An aspartate set between a lysine and an arginine marked one strand of the site on the target, the plant small nuclear ribonucleoprotein Sm D2. The binder was an antibody Fv. Nothing was measured in a laboratory: all structures were predicted, and each outcome was judged from the computed interface.

Target sequence: MEEDVPVLINCRNIKKLFGHVRAFDRHCNMVLENVNEMWTETPKTGKGKKKAQPVNKDRVISKMFLRGDSVIIVLRNPK

Starting design: VH: QVQLQQSGDDLVKPGASVKLSCKASGYNFRYAYIDWIKQRPGQGLEWIGRILPFIDMAYYNEIFKGKATLTVDISSSTAYIQLSSLSSEDSAVYFCARNSRTDLFAKYWGQGTSVTVSS VL: DIQMTQSPASLSASVGETVTITCRTSGDIKKYLAWYQQKQGKSPQLLVYNADKLADGVPSRFSGSGSVTQYTLKISSLQPEDFGNYYCQHYYESPRTFGGGTKVEIK

Here is the predicted structure of the unmutated complex.
């Protein structure tokens, strides 16, 4: 049985995508499923003092199309 | 078979810190999130946060920031939670859980570690 | 943060009855919702994932349904071993909050 190993994709908009490739082409356009979209935010403080600590954020996207030109790097462990 | 073996129960003094472990086996530790969940005696479940070992990235419930720190050791396939500045409100059972391979819900649970904070 | 409101907080029912537990969310969680059963002194066990999919080995008398902000766990033909606590949890985004729980007691 083939293992459905997730991939990590660094995108040009500084977000990361952790999910499963359903389809791809020779230009690295992809259809992804069960994607965890990940990014970091720095909340603003109300008193104008020091910035708050960065907060890691994420959200699930069930299915998405990703243009190959949005991809910086794709990471997969070869197993 | 996927197994999560948690460290033994602890009795600690207020103001101290404790570090709990969750040793994973039966899968590639690097690619699945480990979630941590708190349950006070007679109370419901509280999500503390989770960590993705692949990139050593932790996500926290805001109410646990500053209280809990999540880390991993890839070489030993072990996840850790450190609880600082312990008070009676930290007395609870702490669970680790592994997400499903294709979805992000907790499917496999450790047996839980009971932490008791007493003077 | 998405809030989870679970009801009822407790219920009593006889063996053979059908009971329903409801979980309402403060925002659309796109059916990324799981139901867990927890017996006293034990770890939670997965019953349902993705709102309506039954986990392996779980009896078919359990079923989940719902979408958007309202989700339901139904237990048909309640059995003595179904006594315990039930929790919903969303996993659409962080924080992945749990509902407050429902204690099911068998008469």
């Amino acid at each position: 049985m083939e293992e459905d190993v997730p991939v990590l994709i660094n995108c040009r908009n500084i977000k990361k995508l952790f999910g499963h490739v359903r389809a791809f082409d020779r230009h690295c356009n992809m259809v992804l499923e069960n994607v965890n979209e990940m990014w970091t935010e720095t909340p603003k403080t109300g008193k104008g003092k020091k910035k708050a600590q960065p907060v890691n954020k994420d959200r699930v996207i069930s299915k998405m199309f990703l243009r190959g030109d949005s991809v910086i790097i794709v990471l997969r462990n070869p197993k | 078979q996927v197994q999560l073996q948690q460290s033994g129960d602890d009795l600690v003094k207020p103001g101290a810190s404790v570090k709990l472990s969750c040793k994973a086996s039966g899968y590639n530790f690097r690619y699945a999130y480990i979630d941590w969940i708190k349950q006070r005696p007679g109370q419901g479940l509280e999500w503390i946060g989770r960590i993705l070992p692949f990139i050593d990235m932790a996500y926290y419930n805001e109410i646990f920031k500053g209280k809990a720190t999540l880390t991993v050791d890839i070489s030993s396939s072990t996840a850790y939670i450190q609880l600082s500045s312990l008070s009676s409100e930290d007395s609870a059972v702490y669970f680790c859980a592994r997400n499903s391979r294709t979805d992000l819900f907790a499917k496999y649970w450790g047996q839980g570690t009971s932490v008791t904070v007493s003077s | 943060d998405i809030q989870m409101t679970q009801s009822p907080a407790s219920l009593s029912a006889s063996v053979g009855e059908t009971v329903t537990i409801t979980c309402r969310t403060s925002g659309d969680i796109k059916k990324y919702l799981a139901w867990y059963q927890q017996k006293q002194g034990k770890s939670p066990q997965l019953l349902v994932y993705n709102a309506d999919k039954l986990a392996d080995g779980v009896p078919s008398r359990f079923s989940g349904s719902g979408s958007v902000t309202q989700y339901t766990l139904k237990i048909s033909s309640l059995q003595p071993e179904d006594f315990g606590n039930y929790y919903c949890q969303h996993y659409y985004e962080s924080p992945r909050t749990f509902g407050g729980g429902t204690k099911v007691e068998i008469k």

Binder residues are labelled HC (heavy chain) or LC (light chain), and unlabelled residues belong to the target. Numbering is sequential along each chain. Each trial was compared with the working design, the best found up to that point.

## Trial 1

LC E93Y + LC S94Q weakened the modelled interaction. In CDR-L3, the tyrosine lay against R59 as the glutamate had. The glutamine kept the backbone hydrogen bond to D58 but traded serine's side-chain bond for one to the N56 backbone. That trade may have been costly, though neither mutation was tested alone.

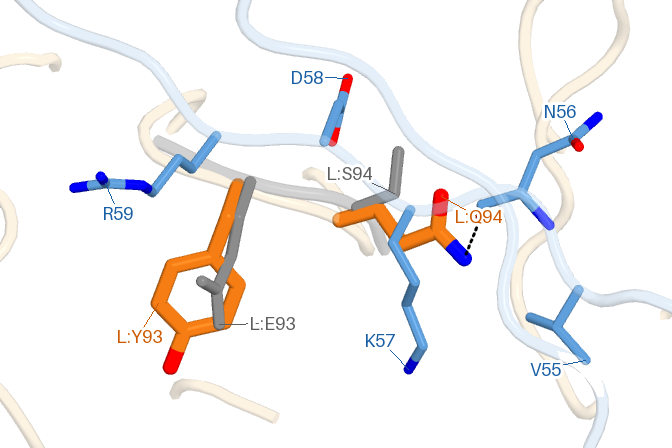
LC E93Y + LC S94Q near N56, D58 and R59, with old side chains gray, new ones orange and target residues blue. The close-ups each come from a single predicted structure, whose polar contacts are dashed; the discussion ignores those that don't recur across predictions.

## Trial 2

With HC R101D + HC T102R, the modelled interaction became stronger, and the pair entered the working design. CDR-H3 lost the salt bridge from HC R101 to D4. However, where threonine had only grazed the target, HC R102 bridged both D4 and E33, rested on H20 and hydrogen-bonded to N34. The positive charge seemed better placed one position along.

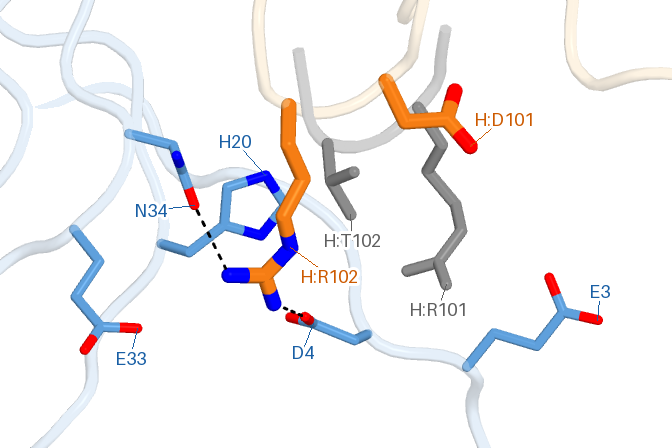
HC R101D + HC T102R near D4, H20, E33 and N34.

## Trial 3

HC I55V + HC Y59F left the modelled interaction about the same and was not kept. In CDR-H2, the valine touched L8 where isoleucine had touched M38. Phenylalanine preserved the tyrosine's packing on M38 and N56 through D58.

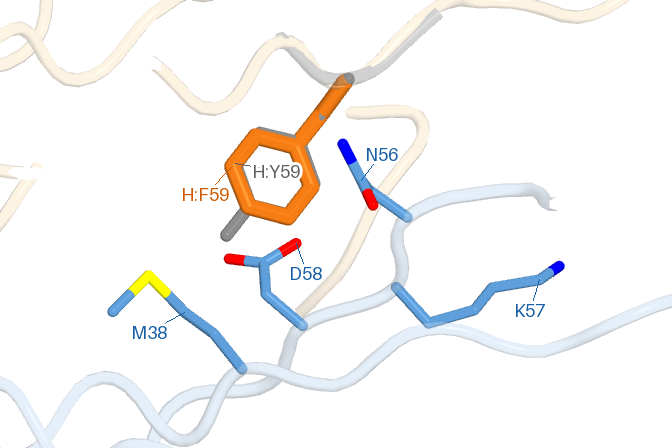
HC Y59F beside M38, N56, K57 and D58.

## Trial 4

The modelled interaction was weaker after HC A58N + HC R102Y. HC N58 retained the backbone hydrogen bond to N56. The tyrosine found hydrogen bonds to H20 and R22, but a neutral ring could not replace the salt bridges to D4 and E33, probably the greater loss.

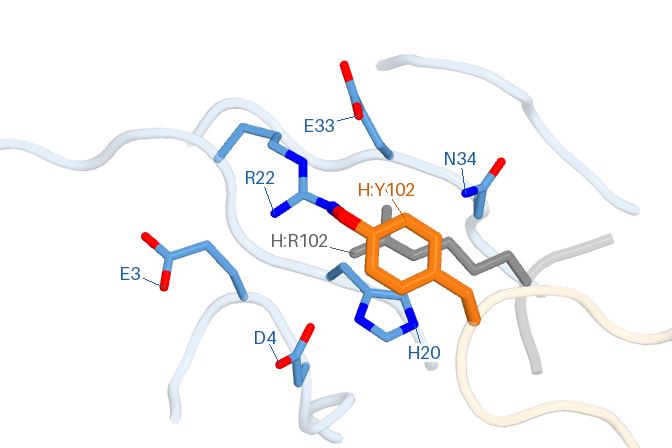
HC R102Y among D4, H20, R22 and E33.

## Trial 5

HC F54L made little difference to the modelled interaction and was set aside. Leucine no longer reached P78 but still covered L8 and F18, suggesting that this hydrophobic patch did not require an aromatic partner.

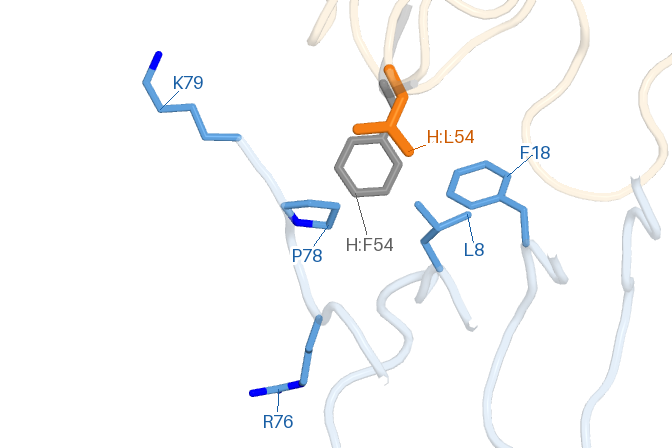
HC F54L near L8, F18 and P78.

## Trial 6

HC R50S + LC E93R strengthened the modelled interaction, and both were carried forward. The serine gave up arginine's hydrogen bond to N36 and salt bridge to D58, while LC R93 only brushed D58 and R59. These contacts did not explain the gain. Removing a bulky arginine may have let neighbours settle, since HC Y33 now met F18 and HC I55 met L8. Alternatively, D58 may have benefited from losing a nearby negative charge.

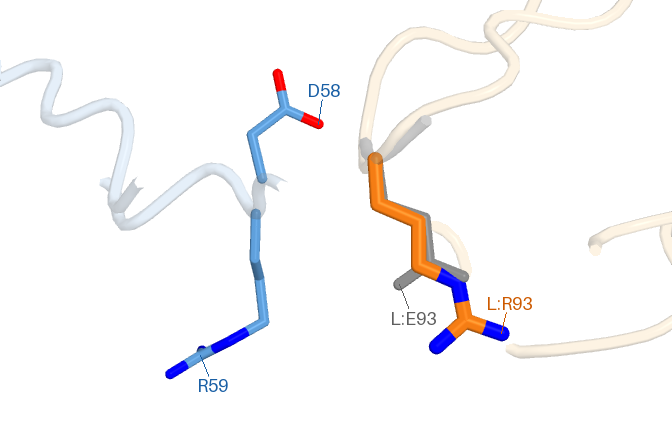
LC E93R beside D58 and R59.

## Trial 7

LC Y32L had no clear effect on the modelled interaction, so the tyrosine stayed. Leucine kept this CDR-L1 position against V60 but could not hydrogen-bond to the S62 backbone. A new bond from HC D103 to N34 may have compensated.

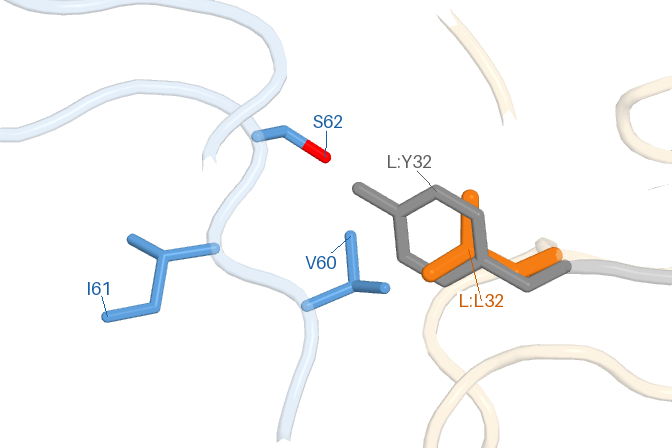
LC Y32L near V60 and S62.

## Trial 8

HC R102T + LC Y92D gave a weaker modelled interaction. Threonine hydrogen-bonded to H20 and N34, yet the salt bridges to D4 and E33 were gone. The aspartate lost tyrosine's packing on R59 while keeping the backbone pairing with V60. Either loss could have been responsible.

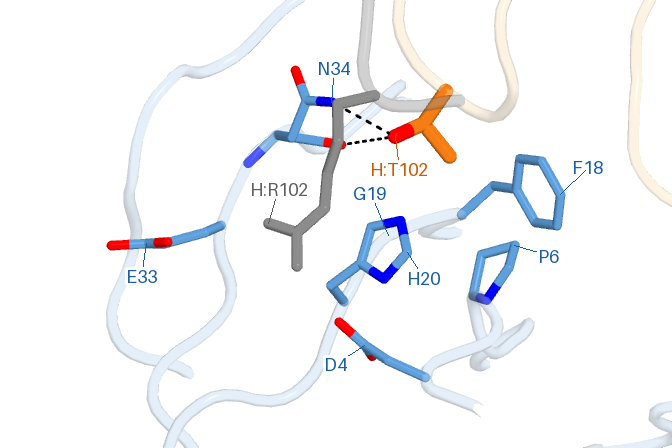
HC R102T near D4, H20, E33 and N34.

## Trial 9

LC Y92D alone left the modelled interaction essentially unchanged and was not adopted. The backbone bond to V60, which needs no particular side chain, survived again, while the R59 packing and the salt bridge from LC R96 to D58 disappeared. This pointed to HC R102T as the harmful mutation in trial 8.

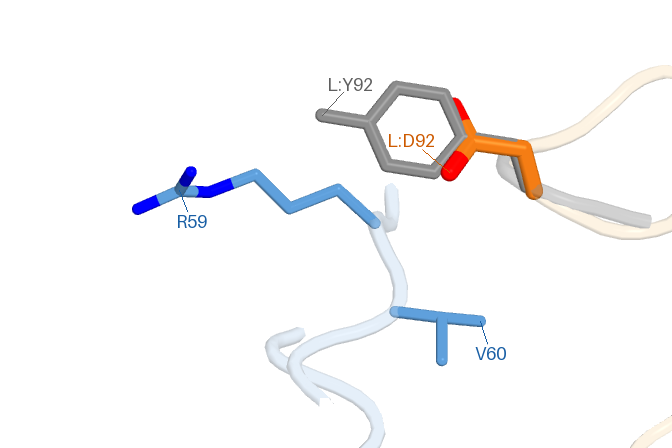
LC Y92D beside R59 and V60.

## Trial 10

After HC Y33E, the modelled interaction weakened. The glutamate in CDR-H1 still hydrogen-bonded to N36, but it lost the ring's contact with F18 and brought a negative charge close to D58. Repulsion and poorer packing plausibly both contributed.

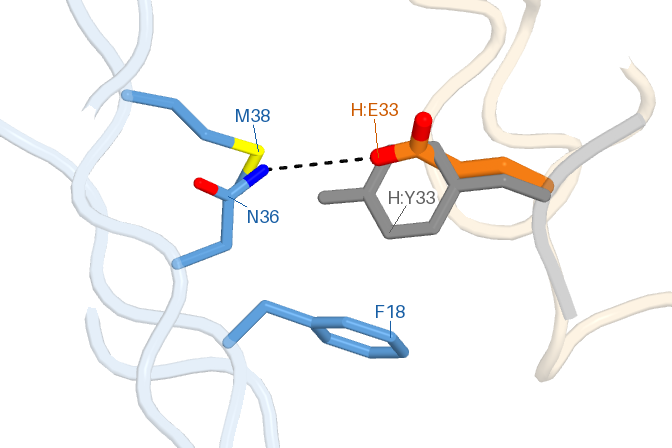
HC Y33E near F18 and N36.

## Trial 11

HC M57Y + HC R102G made the modelled interaction much weaker. The tyrosine kept methionine's packing on M38 and N56 and added hydrogen bonds to T40 and the W39 backbone. Glycine, however, retained only a faint touch on N34 from the whole arginine network. That loss probably outweighed anything the tyrosine offered.

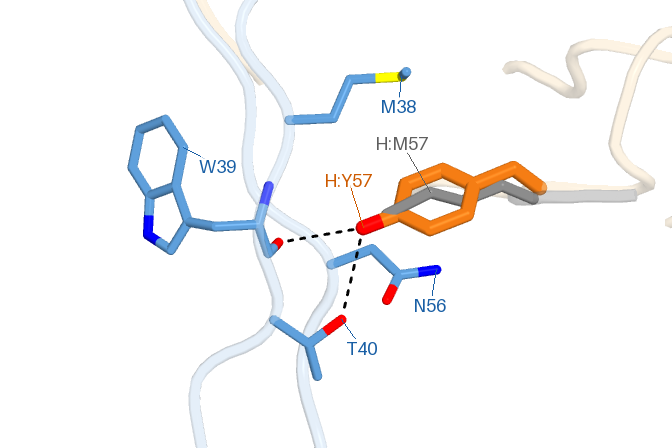
HC M57Y near M38, W39, T40 and N56.

## Trial 12

The modelled interaction held roughly steady with HC F54M, which was not retained. Phenylalanine had touched L8, F18, L75, R76 and P78, whereas methionine touched only F18. As with leucine, the outer contacts appeared to add little.

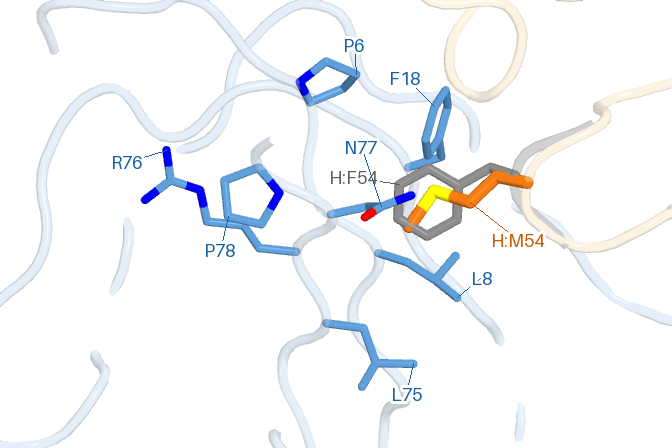
HC F54M among L8, F18, L75, R76 and P78.

## Trial 13

HC Y59R + LC S94V sharply weakened the modelled interaction. The tyrosine had lain across M38 and N56 through D58, but arginine reached only N56. Valine kept the backbone bond to D58 and packed against it, with no hydroxyl to offer the carboxylate. Both mutations stripped contacts from the same strand, and their shares could not be separated.

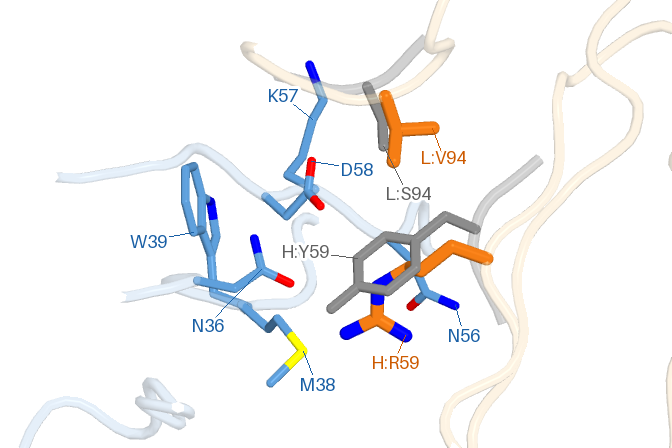
HC Y59R + LC S94V near M38, N56, K57 and D58.

## Trial 14

A much weaker modelled interaction followed HC F54Y + HC R102L. The tyrosine stayed on L8 and F18, exchanging its other contacts for N77. Leucine packed on F18, G19 and N34 but left D4 and E33 without their salt bridges. Given the earlier tolerance at HC 54, the missing arginine was the likelier cause.

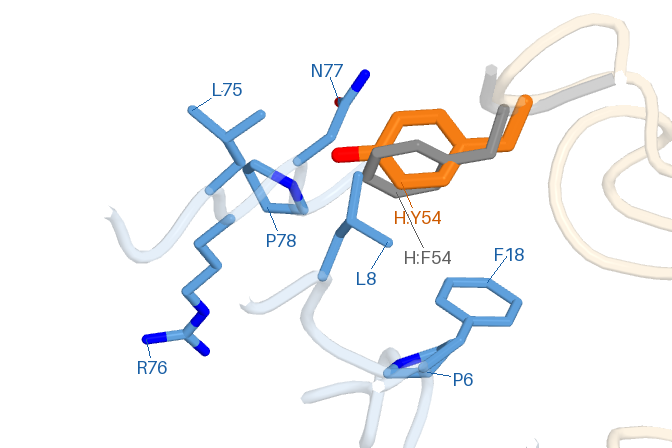
HC F54Y near L8, F18 and N77.

## Trial 15

HC Y33L + LC R93K left the modelled interaction weaker. The lysine conserved the positive charge and leaned on R59. Leucine lost both the F18 packing and the N36 hydrogen bond, which, together with trial 10, suggested that HC 33 suited an aromatic ring with a polar tip.

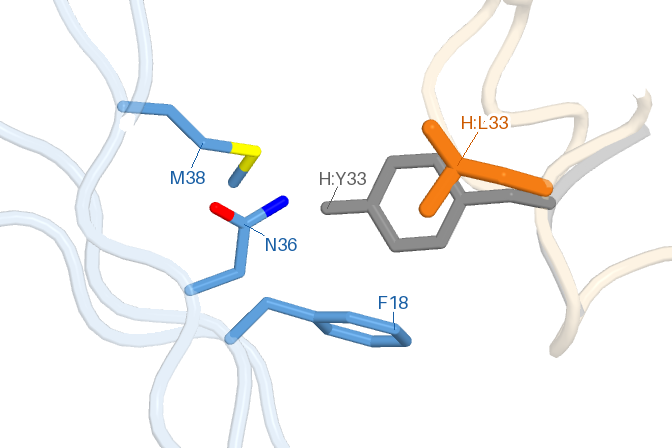
HC Y33L near F18 and N36.

## Trial 16

HC Y59F on its own made the modelled interaction stronger and joined the working design. The ring kept its contacts with M38 and N56 through D58, while HC L52 gained M38 and HC L104 gained N36. Tyrosine's hydroxyl had made no hydrogen bond to the target, so removing it may have eased packing. In trial 3, HC I55V or the earlier background could have masked the benefit.

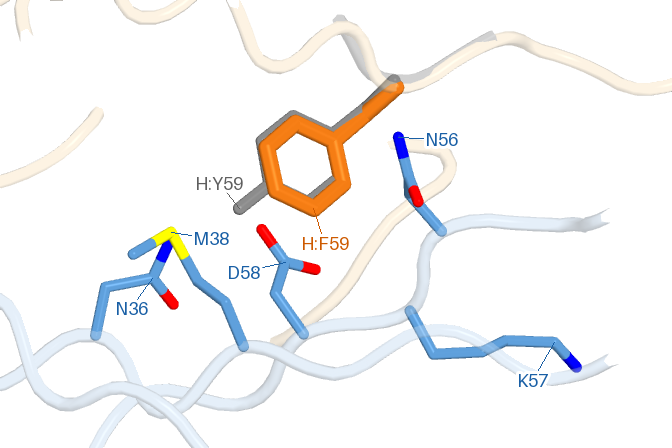
HC Y59F near N36, M38, N56, K57 and D58.

## Trial 17

With LC S94H, the modelled interaction grew weaker. Histidine touched K57 and bonded to D58 through its backbone, but serine's side-chain hydrogen bond was lost. Further away, HC R102 lost its salt bridge to E33, hinting that the larger residue had shifted the fit.

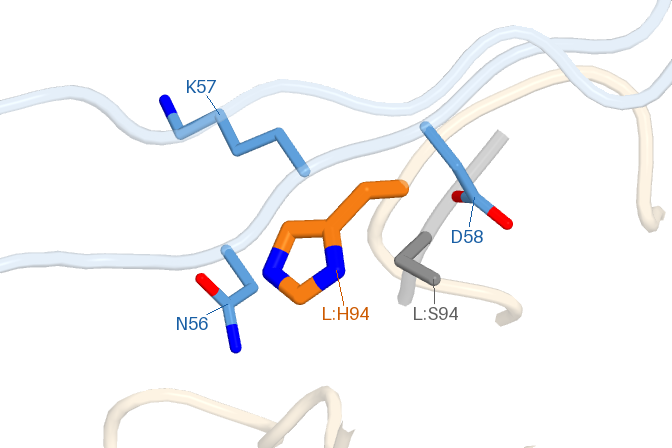
LC S94H beside K57 and D58.

## Trial 18

LC S94P weakened the modelled interaction greatly. Proline, having neither a hydroxyl nor a backbone NH, merely rested against D58, and both hydrogen bonds vanished. The larger penalty than with histidine suggested that the backbone bond mattered too, although proline may also have strained the loop.

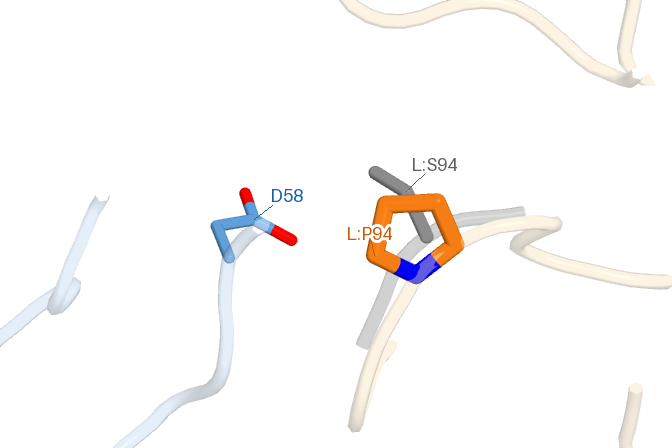
LC S94P beside D58.

## The final design

The best design was the one from trial 16, carrying HC R50S + HC Y59F + HC R101D + HC T102R + LC E93R. Its interface was confidently predicted, and its modelled interaction was much stronger than that of the starting design.

Final design: VH: QVQLQQSGDDLVKPGASVKLSCKASGYNFRYAYIDWIKQRPGQGLEWIGSILPFIDMAFYNEIFKGKATLTVDISSSTAYIQLSSLSSEDSAVYFCARNSDRDLFAKYWGQGTSVTVSS VL: DIQMTQSPASLSASVGETVTITCRTSGDIKKYLAWYQQKQGKSPQLLVYNADKLADGVPSRFSGSGSVTQYTLKISSLQPEDFGNYYCQHYYRSPRTFGGGTKVEIK

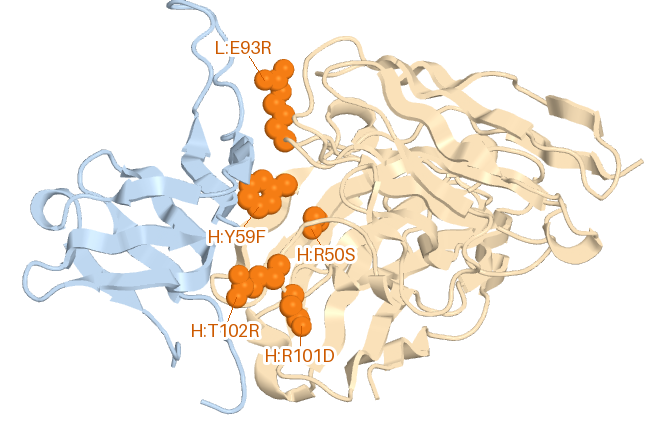
The final complex, with the target pale blue, the binder pale orange and side chains that differ from the start shown as orange spheres.

The predictions favored arginine at HC 102, spanning the acidic pair D4 and E33. Every design that replaced it had a weaker modelled interaction, though each carried a second mutation. At LC 94 they favored a small serine that could bond to D58 through both hydroxyl and backbone. Between these polar anchors, they favored phenylalanine at HC 59, lying over M38 and N56 through D58, and tyrosine at HC 33, joining F18 to N36. Serine at HC 50 and arginine at LC 93 were favored as a pair.

Other positions were more forgiving. HC 54 accepted several hydrophobic side chains against F18, LC 32 accepted leucine against V60, and LC 92 appeared to work mainly through its backbone. The changes to avoid, according to the predictions, were a neutral residue at HC 102, an acid at HC 33 near D58, loss of the ring at HC 33 or probably HC 59, and a larger side chain or, above all, proline at LC 94.